# Substitutions in an antibody Fv against NADH dehydrogenase [ubiquinone] 1 alpha subcomplex subunit 2

A lysine on one of the target's strands stood out in this site, because acidic side chains from both antibody chains met at its positive charge. The target was NADH dehydrogenase [ubiquinone] 1 alpha subcomplex subunit 2, an accessory subunit of mitochondrial complex I.

Target sequence: MAASKAAAKFGAHLKELRLHLCQKSSESAGVREFITKHYPSLKASNPTLPVLIRECSGVQPKLYARYAFGKESHVPLAGMTADQVLAAVGQIAQKTV

Starting Fv: VH: QVELVQSGAEVKKPGESLKISCKGSGYTLDDDTFGWVRQAPGKGLEWMGEINLDDGFTEYSPSFQGQVTISADKSISTAYLQWSSLKASDTAMYYCARHAGDTYALQYWGQGTLVTVSS VL: DIALTQPASVSGSPGQSITISCTGTSSKGIIFTELSWYQQHPGKAPKLMIYEVRRRPSGVSNRFSGSKSGNTASLTISGLQAEDEADYYCSSYIVIVDVMVFGGGTKLTVL

Predicted complex (target, then binder):
């Protein structure tokens, strides 16, 4: 079992990520590729972080983050590439509250 | 439907205090956040800050931190914008606005309150 | 430091298409992920035209469309009409600092 490059390790301030996408739409294509290409390494580096991936037909792709003290943020992901999705995940996941 | 009704126009002199209001009605939201946007005569829109009516948490634009006070009365769904000592440069239209659903965009706008500060 | 820069003015003829740009800059390399556009006619409150880069609220004509490449967003108005003459503002909510920023505004003249 070979490890790829180490992915970012997020701090304890981040409590949960939720990722919404459509399985078929072009607007979610980058999110689907992110799940295949980048998510396994990111989850391996953050094994205890809940990450909920929800597919719904026709949904606009969006990322939600829940932090300490009940704070939440979200980011629209429509039309992004997989690398852009990874960058957006990094930015929102590392937000200090 | 969501409606934002602001208090009436004000004509004031420099050094006077002022508190203007924005009352929300008609729409139930999970996030009850009211924003304030300033527009000086002939100038652009400037976000001043916002307040969440549920917990009173307030964010200010760095440009307005310490210049005004944003507050709320949750029991009447009303947000306030307040000056302790007005300056002539505070002459502007002041809008309140609210987000649509789980977006950050300002879909709902009050009619505006014109504040005129002159000697 | 966070700013959205727009051209001061643009013009077009009835029936043509025009594009208004909005470029985000910051000293910290912030990724501008949310962009909105507002239309303001003289004496009126702003009206939301585009949100989340390219989505239209109910009731906004499909002549208005939005796009983004990198940190530059664009509002395109096709089939230009006299009532499109107004001031247009871009805006972004900067999630990592919980601050909203408006661009300086663009006056659209329809000739």
């Amino acid at each position: 079992m070979a490890a790829s490059k180490a992915a970012a390790k997020f701090g304890a301030h981040l409590k949960e990520l939720r990722l919404h996408l459509c399985q078929k739409s072009s607007e979610s294509a980058g999110v689907r590729e992110f799940i295949t290409k980048h998510y396994p390494s990111l989850k391996a580096s953050n094994p205890t972080l809940p990450v909920l991936i929800r597919e719904c037909s026709g949904v606009q792709p969006k990322l939600y983050a829940r932090y300490a003290f009940g704070k939440e943020s979200h980011v629209p992901l429509a039309g992004m590439t997989a690398d852009q999705v990874l960058a957006a995940v990094g930015q929102i996941a590392q937000k200090t509250v | 439907q969501v409606e934002l009704v602001q208090s009436g126009a004000e004509v004031k002199k420099p050094g006077e205090s002022l508190k203007i209001s924005c009352k929300g009605s008609g729409y139930t939201l999970d996030d009850d956040t009211f924003g304030w946007v300033r527009q000086a005569p002939g100038k652009g829109l400037e976000w001043m800050g916002e307040i969440n009516l549920d917990d009173g948490f307030t964010e200010y634009s760095p440009s307005f931190q310490g210049q005004v006070t944003i507050s709320a009365d949750k029991s009447i769904s009303t947000a306030y914008l307040q000056w302790s000592s007005l300056k002539a440069s505070d002459t502007a239209m002041y809008y309140c606005a609210r987000h649509a659903g789980d977006t950050y965009a300002l879909q709902y706008w009050g009619q505006g309150t014109l504040v005129t500060v002159s000697s | 430091d966070i700013a959205l820069t727009q051209p001061a003015s643009v013009s077009g003829s009835p029936g043509q298409s025009i594009t208004i740009s909005c470029t985000g800059t910051s000293s910290k390399g912030i990724i501008f992920t949310e962009l909105s556009w507002y239309q303001q006619h003289p004496g009126k409150a702003p009206k939301l035209m585009i949100y989340e880069v390219r989505r239209r609220p109910s009731g906004v004509s499909n002549r208005f469309s939005g796009s983004k490449s990198g940190n530059t967003a664009s509002l395109t108005i096709s089939g230009l009409q006299a009532e499109d003459e107004a001031d247009y503002y871009c805006s972004s909510y900067i999630v990592i600092v919980d601050v909203m920023v408006f661009g300086g505004g663009t006056k659209l003249t329809v000739l």

Every structure and every effect on binding was computed, not measured, and reflects how a structure prediction model judged the interface. Numbering runs sequentially along each chain, and antibody residues are marked heavy-chain or light-chain.

In the starting model, target Lys62 formed salt bridges with heavy-chain Asp102 and light-chain Glu52. CDR-H3 lay against target His74, while CDR-L1 and CDR-L3 reached the helix carrying target Gln91 and Ile92. A script chose the substitutions, and each variant was compared with the parent sequence, meaning the best design up to that point.

## Heavy-chain tyrosine 104 to arginine, light-chain aspartate 98 to serine

Heavy-chain Tyr104 rested against target His74 and hydrogen-bonded to its backbone, while light-chain Asp98 formed a salt bridge with target Lys95. Predicted affinity was far lower for the variant, which could not be placed reliably. Both substitutions made the antibody more positive near a lysine-rich surface, a plausible cause, though their effects could not be separated.

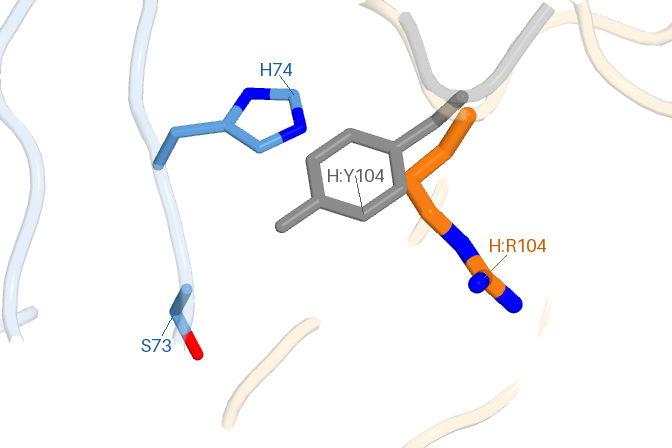
Heavy-chain tyrosine 104 (gray) to arginine (orange), overlaid on the parent pose, with target Ser73 and His74 (blue). Here and below, any dashes link polar atoms that lie close in one sampled model; some don't hold up in repeat predictions, and the text doesn't count them.

## Light-chain glutamate 52 to arginine and aspartate 98 to glutamate

Light-chain Glu52 paired with target Lys62 and touched Pro76, and light-chain Asp98 paired with target Lys95. This variant underperformed badly in silico, and its binding geometry was uncertain. Charge reversal beside Lys62 seemed the likelier culprit, since the other substitution kept its charge.

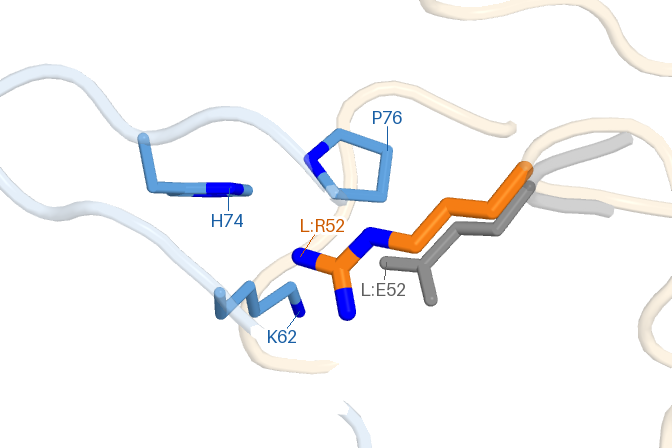
Light-chain glutamate 52 to arginine, overlaid on the parent pose, with target Lys62, His74 and Pro76.

## Heavy-chain aspartate 102 to asparagine, light-chain valine 95 to isoleucine

Besides its salt bridge, heavy-chain Asp102 made a hydrogen bond to target Tyr64 and backbone hydrogen bonds with Lys62 and His74. Light-chain Val95 touched target Ile92 and made a backbone hydrogen bond with Lys95. The pair of substitutions was expected to hurt.

Heavy-chain Asn102 kept only the backbone bond to Lys62. Light-chain Ile95 kept its own backbone bond but traded target Ile92 for Val75. Losing the charge probably mattered, although the altered packing may have contributed.

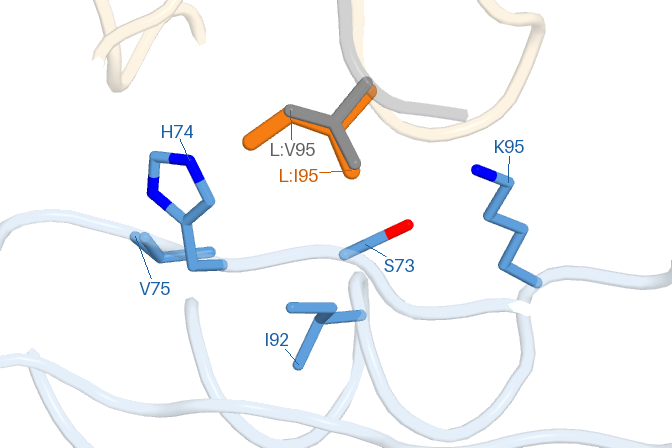
Light-chain valine 95 to isoleucine, with target Val75, Ile92 and Lys95.

## Light-chain arginine 55 to threonine

Light-chain Arg55 lay against target Gln60. Threonine was inferior by the score. It made no lasting contact, and heavy-chain Asp102 lost its backbone bond to target Lys62. The long arginine may have steadied this edge of the interface.

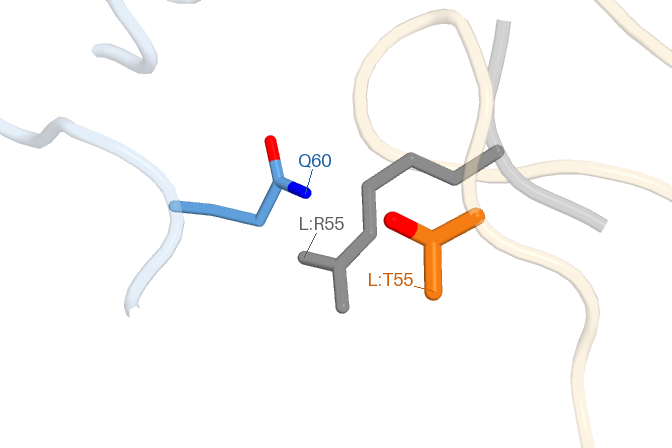
Light-chain arginine 55 to threonine, with target Gln60.

## Heavy-chain aspartate 102 to glutamate and tyrosine 104 to phenylalanine

Between them, these CDR-H3 residues engaged target Lys62, Tyr64 and His74. Predicted affinity fell sharply, and no dependable pose emerged. The charge and the aromatic ring had both been preserved, which suggested that the acid's length, the tyrosine hydroxyl or both were important.

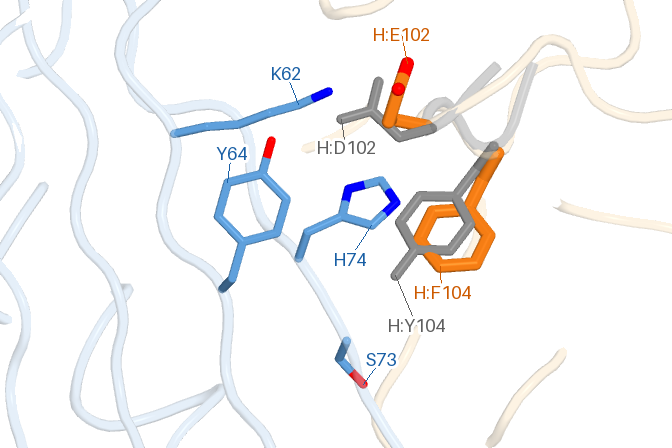
Heavy-chain aspartate 102 to glutamate and tyrosine 104 to phenylalanine, overlaid on the parent pose, with target Lys62, Tyr64 and His74.

## Light-chain threonine 33 to asparagine

Light-chain Thr33 sat against target Val75 and Met80. The variant outperformed the starting design in silico and became the parent sequence.

Light-chain Asn33 hydrogen-bonded to the backbone of target Pro76 and Ala78 and packed against Pro76 and Met80. Nearby, light-chain Ile30 gained target Val75 and Ala88, while light-chain Ile31 released Ala87 and Gln91. An amide can both donate and accept hydrogen bonds, which probably suited the exposed backbone of this target loop.

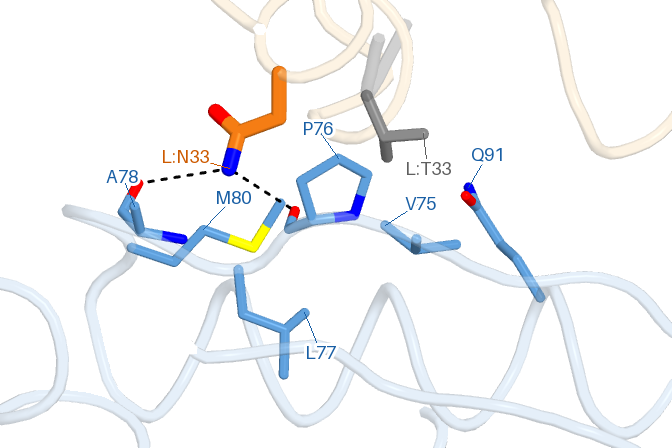
Light-chain threonine 33 to asparagine, with target Val75, Pro76, Ala78 and Met80.

## Heavy-chain threonine 33 to valine, light-chain asparagine 33 to threonine

Heavy-chain Thr33 had no regular partner, whereas light-chain Asn33 held the target backbone at Pro76 and Ala78. Predicted affinity was lower. The valine stayed unengaged, and CDR-L1 largely returned to its starting contacts. This mirrored the previous variant and pointed to the loss of asparagine as the cause.

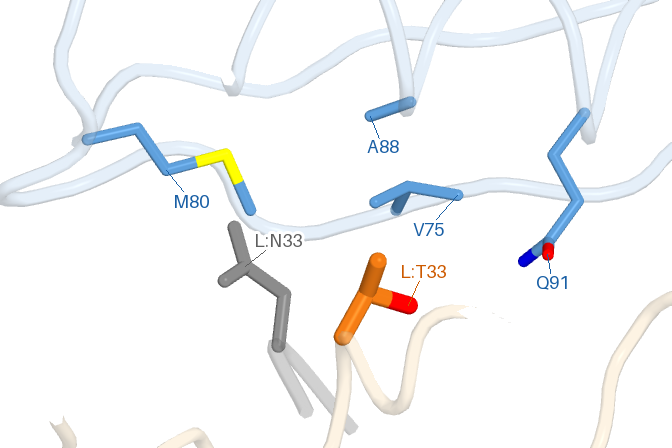
Light-chain asparagine 33 to threonine, with target Val75 and Met80.

## Heavy-chain threonine 103 to phenylalanine, light-chain isoleucine 96 to leucine

Heavy-chain Thr103 grazed target His74, and light-chain Ile96 contacted target Gln91 and Lys95. The variant was inferior by the score. Phenylalanine still only brushed His74, and leucine lost Gln91. Light-chain Arg55 gained a hydrogen bond to target Gln60, but light-chain Asn33 lost its bond to Ala78 and light-chain Ile30 left Val75 and Ala88. Loosening of the light-chain loops may have outweighed the gain.

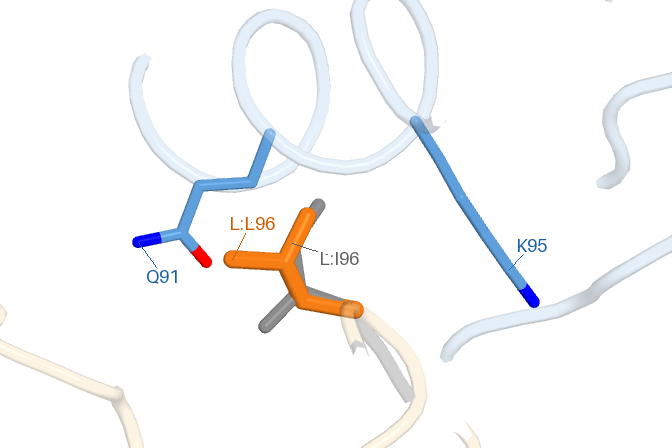
Light-chain isoleucine 96 to leucine, with target Gln91 and Lys95.

## Heavy-chain aspartate 102 to leucine

Heavy-chain Asp102 linked target Lys62, Tyr64 and His74. Leucine was expected to hurt severely, and the complex could not be modelled with confidence. This substitution isolated the position. Leucine branches like aspartate but offers neither charge nor side-chain hydrogen bonds, so the carboxylate was probably what the site required.

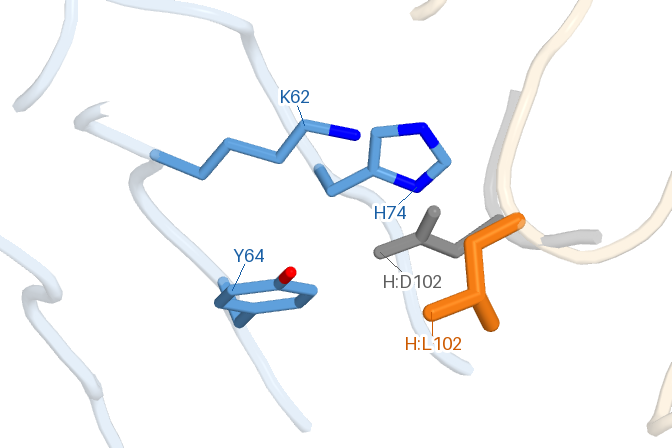
Heavy-chain aspartate 102 to leucine, overlaid on the parent pose, with target Lys62, Tyr64 and His74.

## Heavy-chain aspartate 102 to tyrosine, light-chain arginine 55 to leucine

The aspartate paired with target Lys62, and the arginine touched target Gln60. The variant underperformed by a wide margin in silico. The antibody shifted, and neither new residue found a stable partner. Heavy-chain Phe57 lost target Lys71, while light-chain Ile30 lost Val75 and Ala88. A bulky neutral ring probably could not replace the small acid, and removing the arginine had already been unfavorable alone.

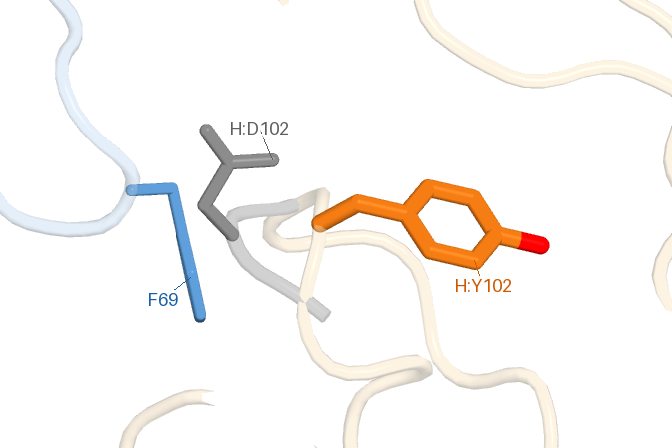
Heavy-chain aspartate 102 to tyrosine, with the parent overlaid on the variant pose beside target Phe69.

## Heavy-chain aspartate 55 to glutamate and aspartate 102 to histidine

Heavy-chain Asp55 made no persistent contact, while heavy-chain Asp102 bonded to target Lys62, Tyr64 and His74. Predicted affinity was much lower, with no trustworthy placement. Histidine cannot supply a negative charge to Lys62, making it the likelier cause.

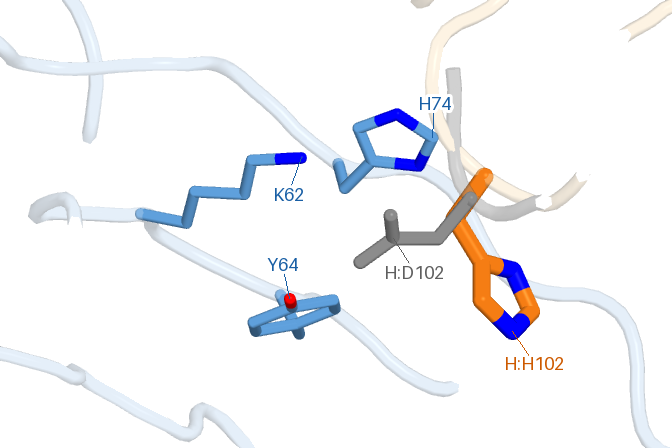
Heavy-chain aspartate 102 to histidine, overlaid on the parent pose, with target Lys62, Tyr64 and His74.

## Heavy-chain aspartate 102 to threonine and tyrosine 104 to arginine

Both original residues contacted target His74, and the aspartate also held Lys62 and Tyr64. The variant was far inferior by the score, and its pose was unresolved. Removing an acid and adding a base near Lys62 probably spoiled the charge match.

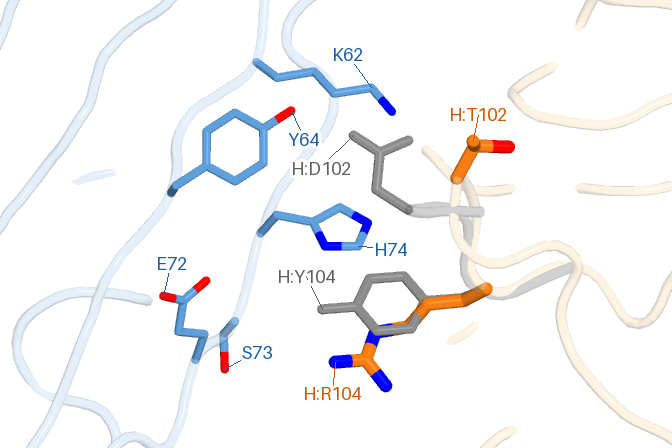
Heavy-chain aspartate 102 to threonine and tyrosine 104 to arginine, overlaid on the parent pose, with target Lys62, Tyr64 and His74.

## Light-chain isoleucine 30 to leucine

Light-chain Ile30 nestled against target Val75, Ala88 and Gln91. Predicted affinity was about the same, and the parent sequence was kept. Leucine made no consistent contact, and light-chain Asn33 lost target Met80, suggesting that this packing contributed little.

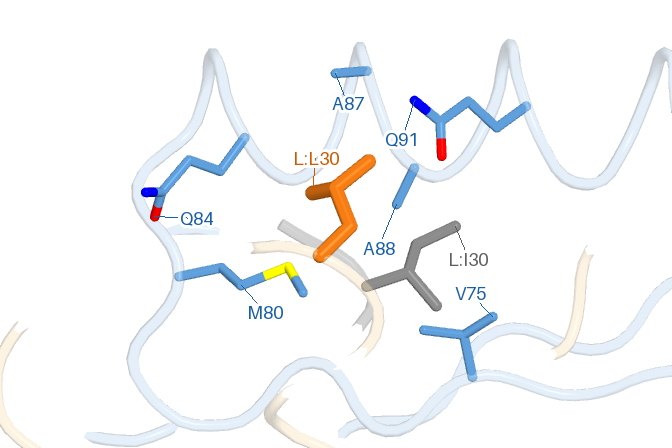
Light-chain isoleucine 30 to leucine, with target Val75, Met80, Ala88 and Gln91.

## Heavy-chain aspartate 55 to tyrosine, light-chain glycine 29 to phenylalanine

Neither original residue engaged the target steadily. Together the substitutions were expected to help, and both entered the parent sequence.

Heavy-chain Tyr55 lay against target Gly70, while light-chain Phe29 found no partner. Target Lys71 gained salt bridges with heavy-chain Glu59 and light-chain Asp98, although light-chain Ile30 lost target Val75. Glycine leaves room for a ring to approach the backbone, which may have settled CDR-H2 beside Lys71, but neither substitution was tested alone.

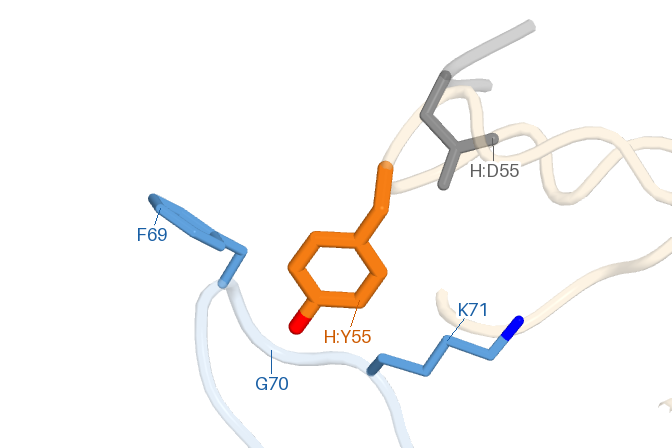
Heavy-chain aspartate 55 to tyrosine, with target Phe69, Gly70 and Lys71.

## Heavy-chain glycine 101 to glutamate, light-chain glutamate 34 to threonine

Heavy-chain Gly101 had no stable contact, and light-chain Glu34 touched target Pro76. Predicted affinity was higher, so both substitutions were carried forward. Heavy-chain Glu101 remained unpaired, light-chain Thr34 still touched Pro76, and heavy-chain Asp102 lost its backbone bond to target His74. These contacts did not explain the gain.

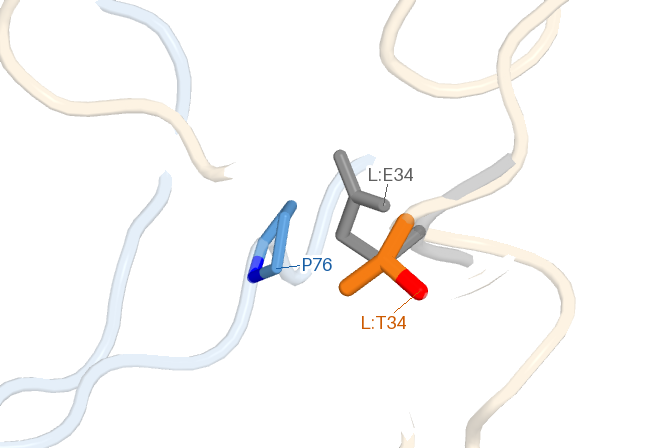
Light-chain glutamate 34 to threonine, with target Pro76.

## Heavy-chain alanine 100 to leucine

Heavy-chain Ala100, in CDR-H3, had no lasting hold on the target. The variant was level by the score and was not adopted. Leucine was equally unengaged, and light-chain Val95 lost target Ile92 at no evident cost.

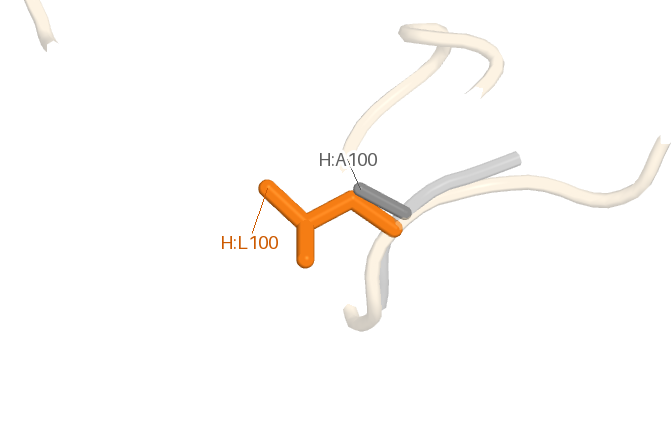
Heavy-chain alanine 100 to leucine, with no target residue near enough to draw.

## Light-chain phenylalanine 29 to tryptophan

Light-chain Phe29 lacked a regular target partner. Tryptophan performed comparably in silico, and phenylalanine was retained. The larger ring made no steady contact either, which probably explained the tie.

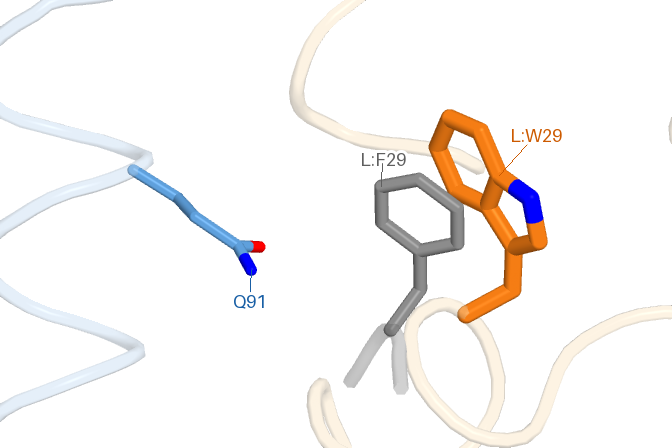
Light-chain phenylalanine 29 to tryptophan, with target Gln91.

## Heavy-chain phenylalanine 57 to arginine, light-chain lysine 28 to threonine

Heavy-chain Phe57 leaned on target Phe69 and Lys71, while light-chain Lys28 was unengaged. Predicted affinity was essentially unchanged, and the parent sequence stood. Arginine still touched Lys71 but brought a like charge close to it, and threonine found no partner. Heavy-chain Glu59 lost its salt bridge to Lys71, and light-chain Val95 lost target Ile92. The contacts did not reveal why these losses were tolerated.

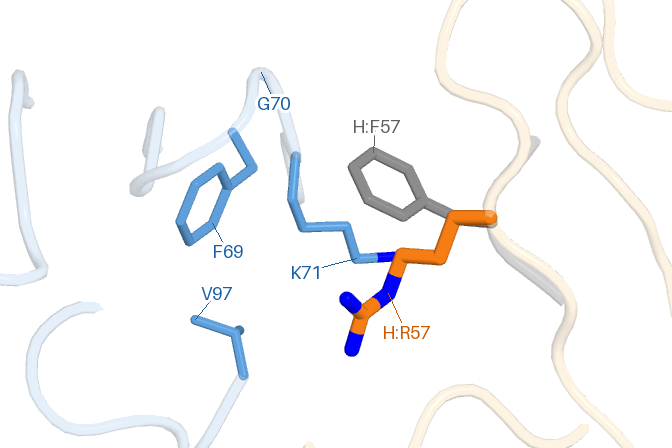
Heavy-chain phenylalanine 57 to arginine, with target Phe69, Gly70 and Lys71.

## The final design

Best sequence overall: VH: QVELVQSGAEVKKPGESLKISCKGSGYTLDDDTFGWVRQAPGKGLEWMGEINLDYGFTEYSPSFQGQVTISADKSISTAYLQWSSLKASDTAMYYCARHAEDTYALQYWGQGTLVTVSS VL: DIALTQPASVSGSPGQSITISCTGTSSKFIIFNTLSWYQQHPGKAPKLMIYEVRRRPSGVSNRFSGSKSGNTASLTISGLQAEDEADYYCSSYIVIVDVMVFGGGTKLTVL

This design carried heavy-chain Tyr55 and Glu101 together with light-chain Phe29, Asn33 and Thr34. Its predicted affinity was far higher than that of the starting Fv, and its interface was modelled with confidence.

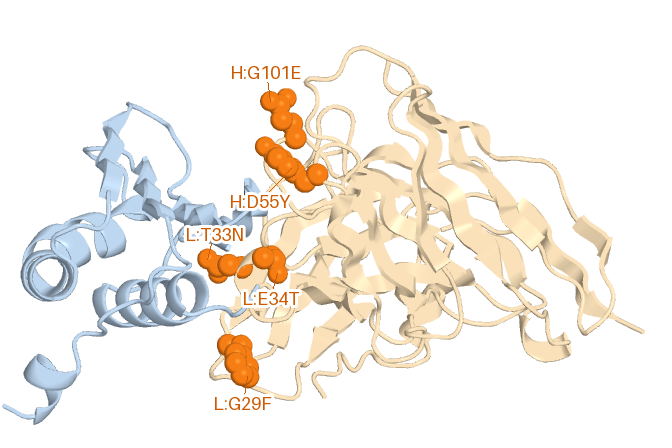
The final complex, with the target pale blue, the antibody pale orange and side chains that differ from the start as orange spheres.

## What this target wants from a binder

Above all, the predictions favored a short acid at heavy-chain position 102, facing target Lys62 and Tyr64. Every variant that replaced this aspartate fared worse, although only leucine was tested alone. They also favored keeping the aromatic, hydrogen-bonding heavy-chain Tyr104 against target His74 and the acidic light-chain Glu52 and Asp98 beside target lysines, on evidence from paired substitutions only.

Single substitutions supported an amide at light-chain position 33, for the backbone of target Pro76 and Ala78, and the long light-chain Arg55 beside target Gln60. Heavy-chain Tyr55 with light-chain Phe29, and heavy-chain Glu101 with light-chain Thr34, were favored as pairs.

The predictions argued against neutralizing or lengthening the central aspartate and against adding positive charge near target Lys62 and His74. Extra bulk at heavy-chain Ala100 or light-chain Phe29, where the larger side chains still did not engage the target, brought no predicted benefit.